# Editing an antibody against an XRE family regulator

The target is an XRE family transcriptional regulator from Cyanophyceae, or possibly one domain of it. The site takes in its N-terminal loop, a nearby patch of mixed charge and part of its C-terminal tail.

Target sequence: MDMLLERKPLIRWKLRELMARKRVSIRKLAELTGMHRNSINHLRDFDVLPQVGAETLEKLCRALQCTPSDLIEYIPEPEEEQI

Starting antibody Fv: VH: QVQLQESGPGLVKPSETLSLTCTVSGGSSPGSIYVDGWIRQPPGKGLEWIGSITQSGTTYYNPSLKSRVTISVDTSKNQFSLKMNSMTAADTAVYYCARIELLEISSYSYYTHNSFVYWGQGTLVTVSS VL: QSALTQPPSVSGAPGQRVAISCTGSSANIGAGYYVHWYQQLPRTAPKLLIYGDSRRASGVPDRFSGSQSGTSASLVITGLQPEDEADYFCQSGDLRLYALVFGTGTKVTVL

Predicted structure:
């Protein structure tokens, strides 16, 4: 496809940004969720929606005190400018 | 590691054509994907993307320069080049070659690294009579 | 009429925090193009500092951080050091221009 000008996917995974904003380390999130540090590191490295189920989302939201919309962002395609 | 070096004349007369070559050494890992490009910077001013070229020869040009720019690649020599016609004093700048290297296209990282990871040291091109 | 606008300069004392904005539009940052940041020390080539909005390039200290929201992006330097005195440029793709665009540049001065 267009290798130089490819845009982000419309659905974004924001775990990395949320952990940074809340200053929660991989070790701490693993502790809070009961998940292995390798699993947390793996999920954190995605920019796009990973394979994640409801249980994992619940654990992350509880640990980070957030909602799913803080972890998953939809960015609609731009419309042609009107003004 | 990957190293880029610009070569070409430092002085060009008005209305003439600038011709620069970038030689890439140190090579990327086999199977890596990259896009090479030219960026210029007038003295004391900001960066302007001129254009880029893929390994297969697909070109992308800054629309403000497109009518007078040609970028080409010679993969057998690990070189790519810039030609810019009708040079004027406004084209006096440091010209950089640079490389975008796509480290990974995977299930967990689907973004284009259209960031220039490797840069040459730059070459000043002065347009003067 | 640059597609990405940055403040011309910012300054701070050693140890302080400075932030550099990169203001774009719905045609570039707002269209979903990643923001990248480059540091350019005096009389040197630019160096990749932050890529993919928030990922640090190899060897870059964690006092540098990037973020993106809406049509804008920000580079933050905490614990400002004398060696951080440089020009900083953001970069994005632009859907309307079908081009890569650089920001206008910001000179960081360490007082």
């Amino acid at each position: 496809m267009d290798m130089l000008l490819e845009r982000k996917p419309l659905i974004r995974w924001k775990l990395r940004e949320l952990m940074a904003r809340k200053r929660v380390s991989i070790r701490k999130l693993a502790e809070l969720t009961g998940m292995h540090r390798n699993s947390i590191n793996h999920l954190r490295d995605f920019d796009v929606l990973p394979q994640v189920g409801a249980e994992t989302l619940e654990k992350l939201c509880r640990a980070l005190q957030c909602t799913p919309s803080d972890l998953i962002e939809y960015i609609p395609e731009p419309e042609e400018e009107q003004i | 590691q990957v190293q880029l070096q610009e070569s070409g004349p430092g002085l060009v007369k008005p209305s003439e054509t600038l011709s620069l070559t970038c030689t890439v050494s140190g090579g990327s890992s086999p199977g890596s994907i990259y896009v090479d490009g030219w960026i210029r910077q007038p003295p004391g001013k900001g960066l302007e993307w001129i254009g880029s070229i893929t390994q297969s020869g697909t070109t992308y040009y800054n629309p403000s320069l497109k009518s007078r720019v040609t970028i080409s690649v010679d993969t057998s020599k690990n070189q790519f080049s810039l030609k810019m016609n009708s040079m004027t004093a406004a084209d006096t700048a440091v010209y950089y070659c640079a490389r975008i290297e796509l480290l990974e296209i995977s299930s967990y990282s689907y973004y284009t690294h259209n960031s220039f990871v490797y840069w040459g040291q730059g070459t000043l091109v002065t347009v003067s009579s | 009429q640059s597609a990405l606008t940055q403040p011309p300069s910012v300054s701070g004392a050693p140890g302080q925090r400075v932030a550099i904005s990169c203001t774009g539009s719905s045609a570039n940052i707002g269209a979903g193009y990643y923001v990248h940041w480059y540091q350019q020390l005096p009389r040197t080539a630019p160096k990749l500092l932050i890529y993919g909005d928030s990922r640090r390039a190899s060897g870059v200290p964690d006092r540098f951080s990037g973020s993106q929201s809406g049509t804008s992006a920000s580079l933050v330097i905490t614990g400002l050091q004398p060696e951080d005195e440089a020009d900083y440029f953001c970069q994005s793709g632009d859907l309307r221009l079908y081009a890569l665009v650089f920001g206008t540049g910001t000179k960081v001065t360490v007082l």

Binder residues are marked HC (heavy chain) or LC (light chain) and numbered sequentially along each chain; unmarked residues belong to the target. All structures and binding effects here are predicted by computation, not measured. Each step edits the best design so far, called the template, and is compared with it. Edits carry forward only where stated.

## Along the N-terminal loop

What does HC Y110F + LC G32N + LC Y34N do, when HC Y110 has no steady contact, LC G32 makes a backbone hydrogen bond with K8, and LC Y34 packs against K8?

The design ranks about level with the template. HC F110 meets V48, and LC N34 still touches K8. LC N32 keeps its backbone bond, adds bonds to the K8 and P9 backbones and packs against K8 and I75. HC I33 leaves M3 and LC Q68 loses its bond to K8, perhaps offsetting the gains.

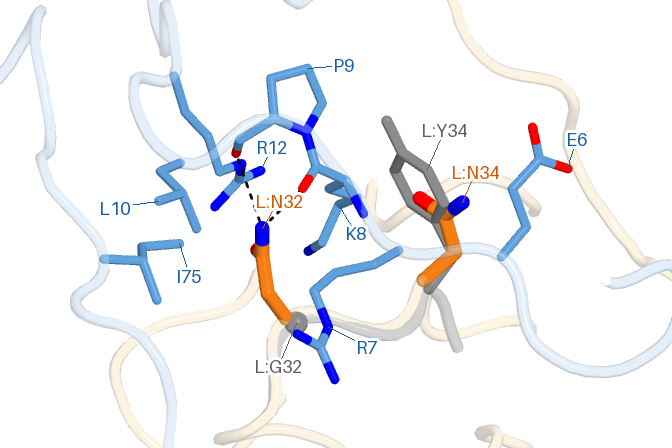
LC G32N + LC Y34N beside target E6 to L10, R12 and I75, with old side chains gray, new ones orange and target residues blue. The close-ups each come from a single predicted structure, whose polar contacts are dashed; the text goes by what most predictions agree on, which may be fewer bonds.

HC I100 only grazes L4. How does trimming it with HC I100A play out?

Predicted binding barely moves. The alanine has no steady contact, while HC S107 gains a hydrogen bond to D45 and HC H113 reaches M3 and E6. The isoleucine probably contributes little.

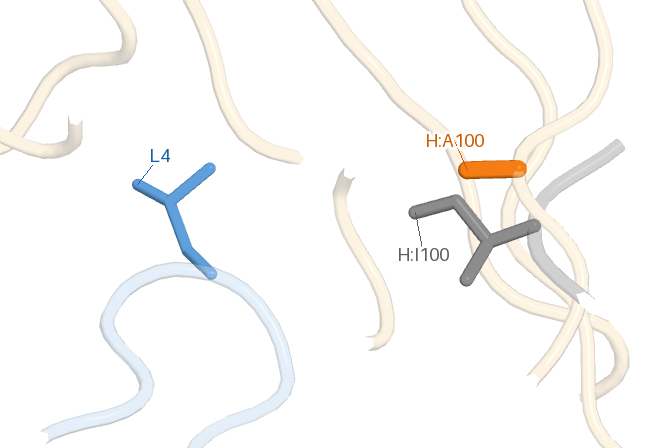
HC I100A near target L4.

LC L100 rests against L4. What follows from LC L100H?

The two perform alike in silico. Histidine also rests against L4, and HC H113 and LC Y34 pick up contacts with E6. The ring appears to supply comparable packing despite its polarity.

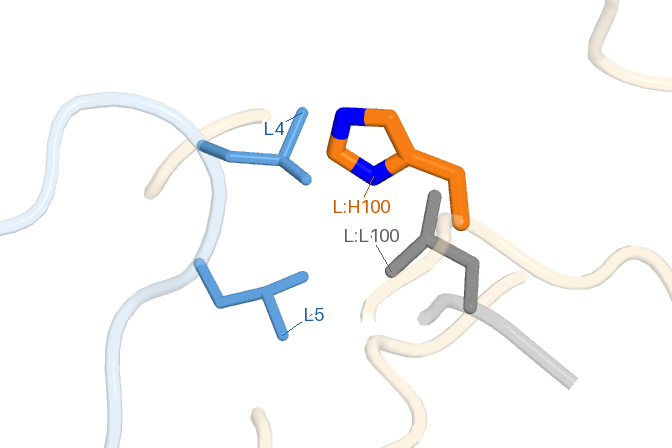
LC L100H beside target L4 and L5.

## Around the charged patch

HC I33 touches M3, and LC D53 forms a salt bridge with K8 near E17. LC R55 lies against R16, bonds to the D45 backbone and pairs with D45 and D47. How does HC I33D + LC D53W + LC R55Y fare?

It is a poorer predicted binder. No reliable pose emerges, so its contacts are unknown. Swapping paired charges for aromatic rings may be costly, as may an acid beside methionine, but the effects cannot be separated.

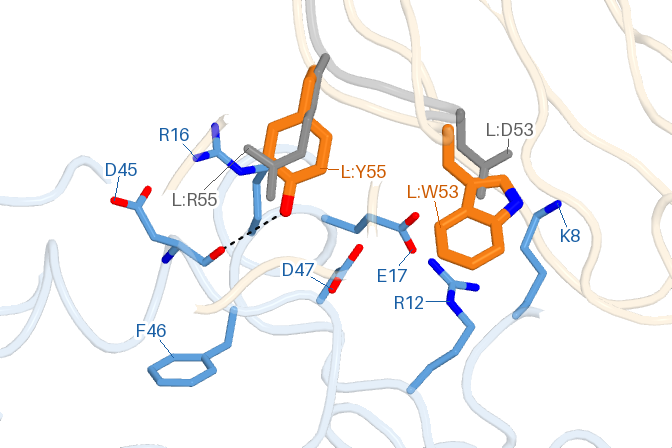
LC D53W + LC R55Y among target K8, R16, E17, D45 and D47.

HC Y108 leans on F46. What happens when HC Y108F removes its hydroxyl?

The ranking holds about steady. Phenylalanine touches F46 and D45, and HC Y111 gains V48. The ring seems sufficient in this template.

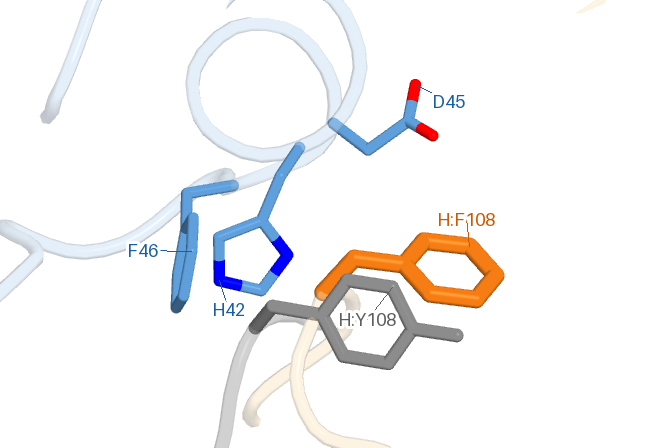
HC Y108F beside target H42, D45 and F46.

LC D53 pairs with K8. Where does the neutral amide of LC D53Q leave the design?

It ranks lower, and its pose is too uncertain to read. Glutamine can hydrogen bond but cannot form a salt bridge, so this isolated edit suggests that the pairing with K8 matters.

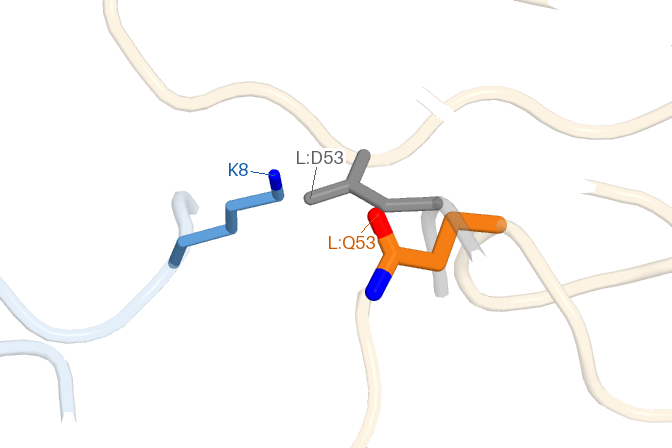
LC D53Q near target K8.

Next door, LC S54 brushes R16 and E17. What comes of LC S54D?

The result is a better predicted binder and becomes the template. LC D54 packs against R16 and forms a salt bridge with it, while LC D53 no longer sits close to E17. Added attraction and eased repulsion plausibly explain the gain.

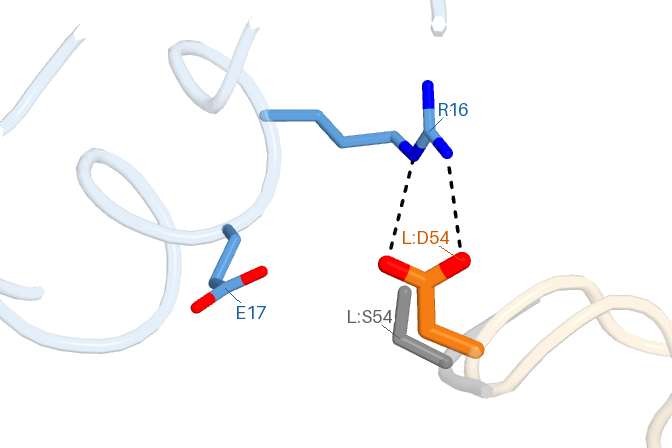
LC S54D beside target R16 and E17.

## CDR-H3 and its neighbours

HC L102 packs against M3. How does the charged side chain of HC L102R compare?

It performs about the same in silico. Arginine forms a salt bridge with E6 in place of the M3 contact, apparently an even trade.

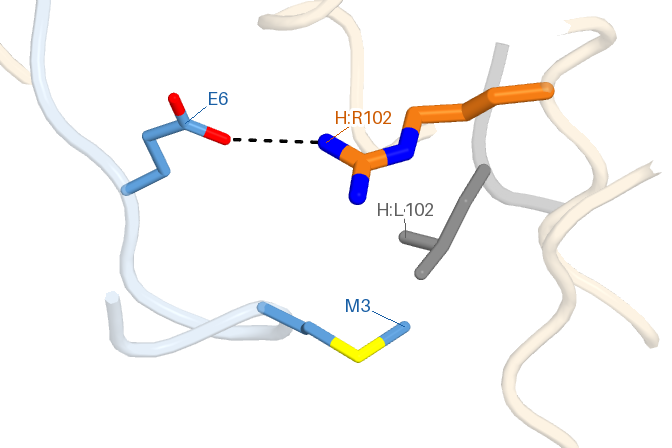
HC L102R near target M3 and E6.

HC T112 lies against E6. What is the effect of dropping a methyl group with HC T112S?

Predicted binding is essentially unchanged. Serine has no lasting target contact, which suggests that the threonine's packing adds little.

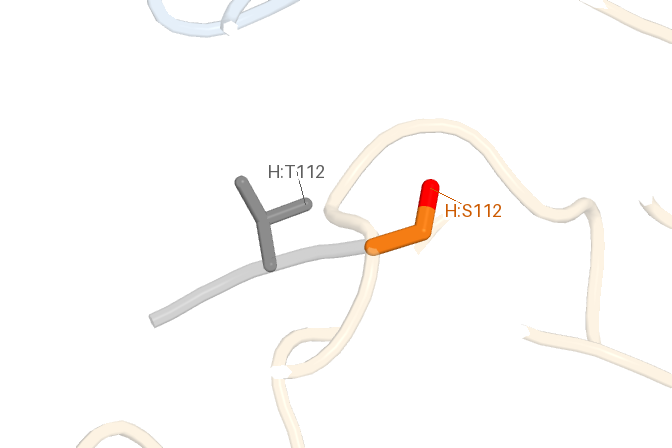
HC T112S, with the old binder overlaid on the new pose and no target residue close enough to draw.

HC H113 skims E6, LC S26 skims P78, and LC L100 packs against L4. Where does HC H113R + LC S26Y + LC L100I rank?

It roughly ties with the template. HC R113 forms a salt bridge with E6, LC Y26 lies against P78 and Q82, and LC I100 keeps L4. The contacts do not explain why these additions bring no gain.

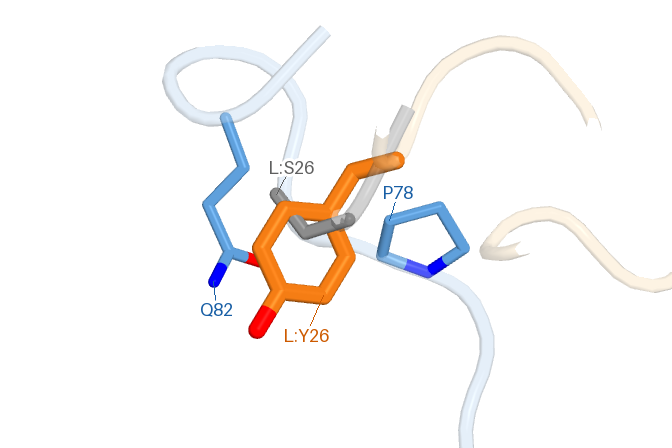
LC S26Y beside target P78 and Q82.

What about HC Y60W + HC L102V + LC G32L, where the old residues touch L4, M3 and the K8 backbone, respectively?

This combination underperforms in silico. Those contacts all survive, while HC W60 adds a hydrogen bond to D2 and LC L32 reaches P78. Extra bulk might strain the fit, but the contacts reveal no clear cause.

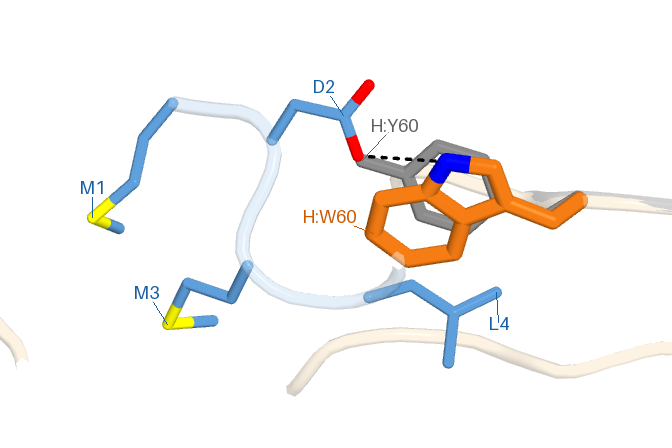
HC Y60W near target M1 to L4, with the old binder overlaid on the new pose.

HC H113 grazes E6, HC S115 has no steady partner, and LC Y33 packs against L5 and R7. What does HC H113R + HC S115T + LC Y33F yield?

It yields a poorer predicted binder. HC R113 again pairs with E6, HC T115 stays unengaged, and LC F33 spans L5, E6 and R7. LC Y98 comes away from D2. Threonine could disturb CDR-H3 indirectly, though this step isolates no edit.

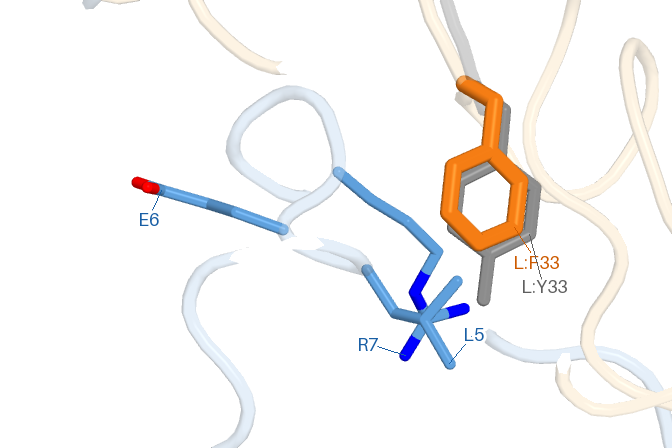
LC Y33F beside target L5, E6 and R7.

HC S106 just reaches D45. What does the larger side chain of HC S106Y do?

The design ranks about where the template does. Tyrosine also only brushes D45, so its added surface probably goes unused.

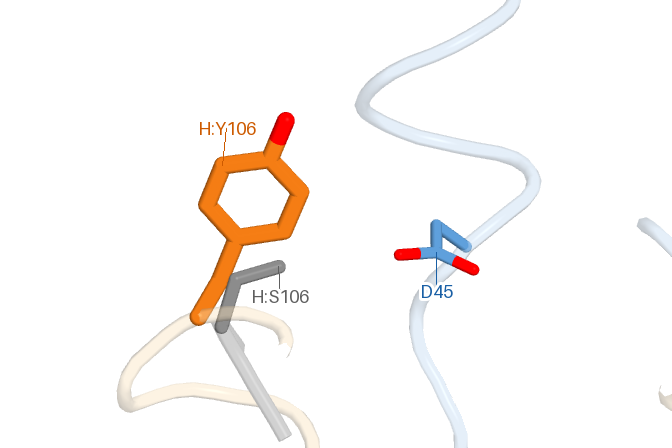
HC S106Y near target D45.

## Where the light and heavy chain loops meet the target

HC N114 touches L4 and bonds to its backbone. LC A31 touches P78 and bonds to R7 through its own backbone, while LC G93 grazes L5. How does HC N114K + LC A31Y + LC G93Y perform?

It ranks lower. HC K114 lies along M3 to L5 and bonds to the L5 backbone and E6, giving up the L4 bond. LC Y31 adds packing against R7, and HC H113 and LC Y34 reach E6. LC Y93 meets L5, while LC Y98 loses both L5 and D2. The larger side chains may together displace existing contacts.

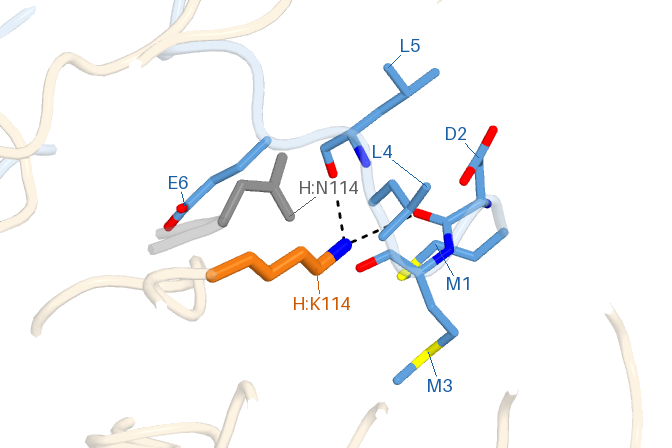
HC N114K alongside target M1 to E6.

LC Y34 packs against K8 and hydrogen bonds to D47. What results from LC Y34D?

The design is a far poorer predicted binder. Aspartate scarcely reaches K8 and loses the D47 bond, although HC T112 gains a bond to E6. Since asparagine here is tolerated in the first step's combination, the likely problem is negative charge near D47, more than loss of the ring.

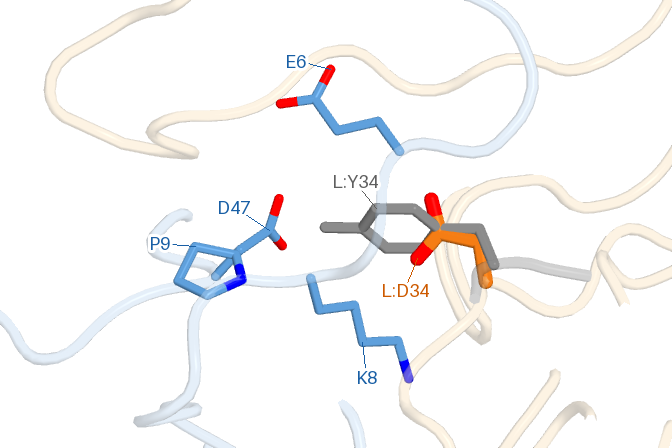
LC Y34D among target E6, K8, P9 and D47.

In this template HC Y110 rests on P9, LC S26 brushes P78, and LC Y33 touches L5 and R7. How does HC Y110P + LC S26Y + LC Y33F compare?

It outperforms the template by a wide margin in silico, and all three edits carry forward. HC P110 meets V48, LC Y26 covers P78 and Q82, and LC F33 spans L5 to R7. LC A27 gains I83 and HC Y60 bonds to the M1 backbone, while LC Y98 loses D2.

Both LC edits appear in earlier combinations that bring no gain, and HC F110 also reaches V48 without one. Proline may therefore help by restricting the shape of CDR-H3, but the credit belongs to the combination.

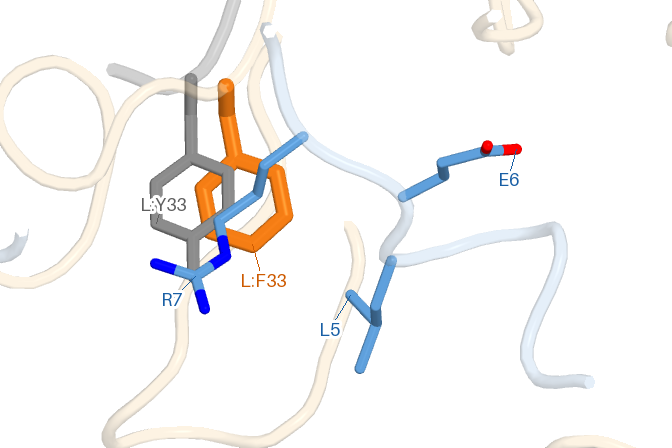
LC Y33F with target L5, E6 and R7.

HC T54 skims M3, LC A27 touches I83, and LC D53 pairs with K8. What follows from HC T54Q + LC A27T + LC D53E?

The design ranks far lower. HC Q54 still only skims M3, and LC E53 keeps the salt bridge but approaches E17. LC T27 and LC Y26 lose the C-terminal tail. HC N114 shifts its bond from the L4 backbone to that of M3, and LC Q68 packs against K8. Repulsion and lost tail packing could both contribute.

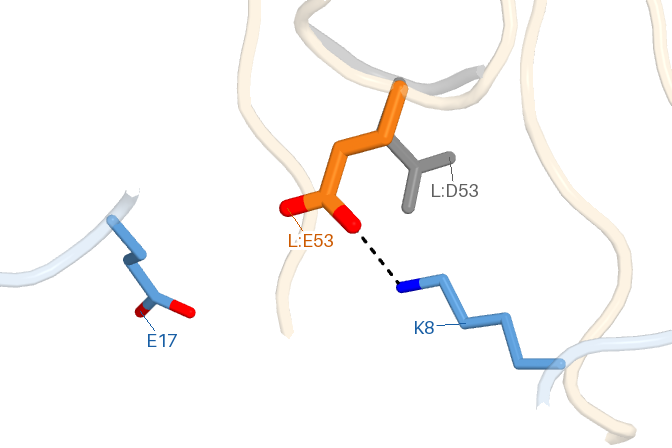
LC D53E near target K8 and E17.

LC G32 bonds backbone to backbone with K8. What does adding a small side chain through LC G32S do?

Predicted binding stays about the same. Serine keeps that bond and adds one to R12. Elsewhere HC V35 gains M3 and LC Y98 regains D2, while HC Y60 loses its M1 bond, HC L102 leaves M3 and HC Y108 leaves D45. These changes seem to cancel.

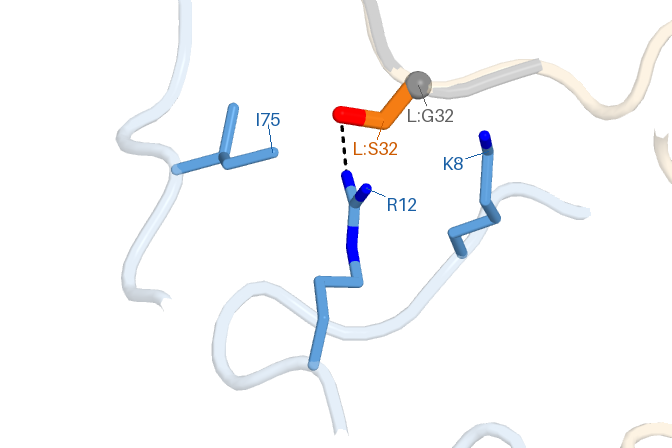
LC G32S near target K8, R12 and I75.

## The whole interface

The best design carries HC Y110P + LC S26Y + LC Y33F + LC S54D. It is a far better predicted binder than the start, with moderate confidence in its modelled interface.

Final sequence: VH: QVQLQESGPGLVKPSETLSLTCTVSGGSSPGSIYVDGWIRQPPGKGLEWIGSITQSGTTYYNPSLKSRVTISVDTSKNQFSLKMNSMTAADTAVYYCARIELLEISSYSPYTHNSFVYWGQGTLVTVSS VL: QSALTQPPSVSGAPGQRVAISCTGSYANIGAGFYVHWYQQLPRTAPKLLIYGDDRRASGVPDRFSGSQSGTSASLVITGLQPEDEADYFCQSGDLRLYALVFGTGTKVTVL

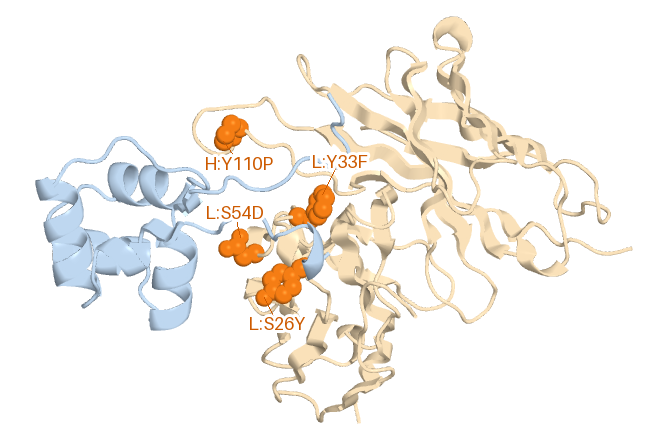
The final complex, with the target pale blue, the binder pale orange and side chains that differ from the start as orange spheres.

At the charged patch, the predictions favor short acids: LC D53 facing K8 and LC D54 facing R16. They are flanked by the basic LC R55, paired with D45 and D47, and an uncharged residue at LC 34. The predictions also favor, as a set, proline at HC 110 against V48, phenylalanine at LC 33 over L5 to R7, and tyrosine at LC 26 on the tail, beside the small LC A27.

The best model holds the N-terminal loop through hydrogen bonds from HC N114 and the backbones of LC A31 and LC G32. Nonpolar surfaces from HC I33 and HC L102 meet M3, while HC W49, HC Y60 and LC L100 surround L4. An aromatic ring at HC 108 covers F46.

The predictions argue against an acid at LC 34 and against neutralizing LC D53. On the less certain evidence of combined edits, they also discourage lengthening that aspartate or crowding the N-terminal loop with several bulky side chains. Extra contacts, including salt bridges to E6, do not by themselves make a better predicted binder.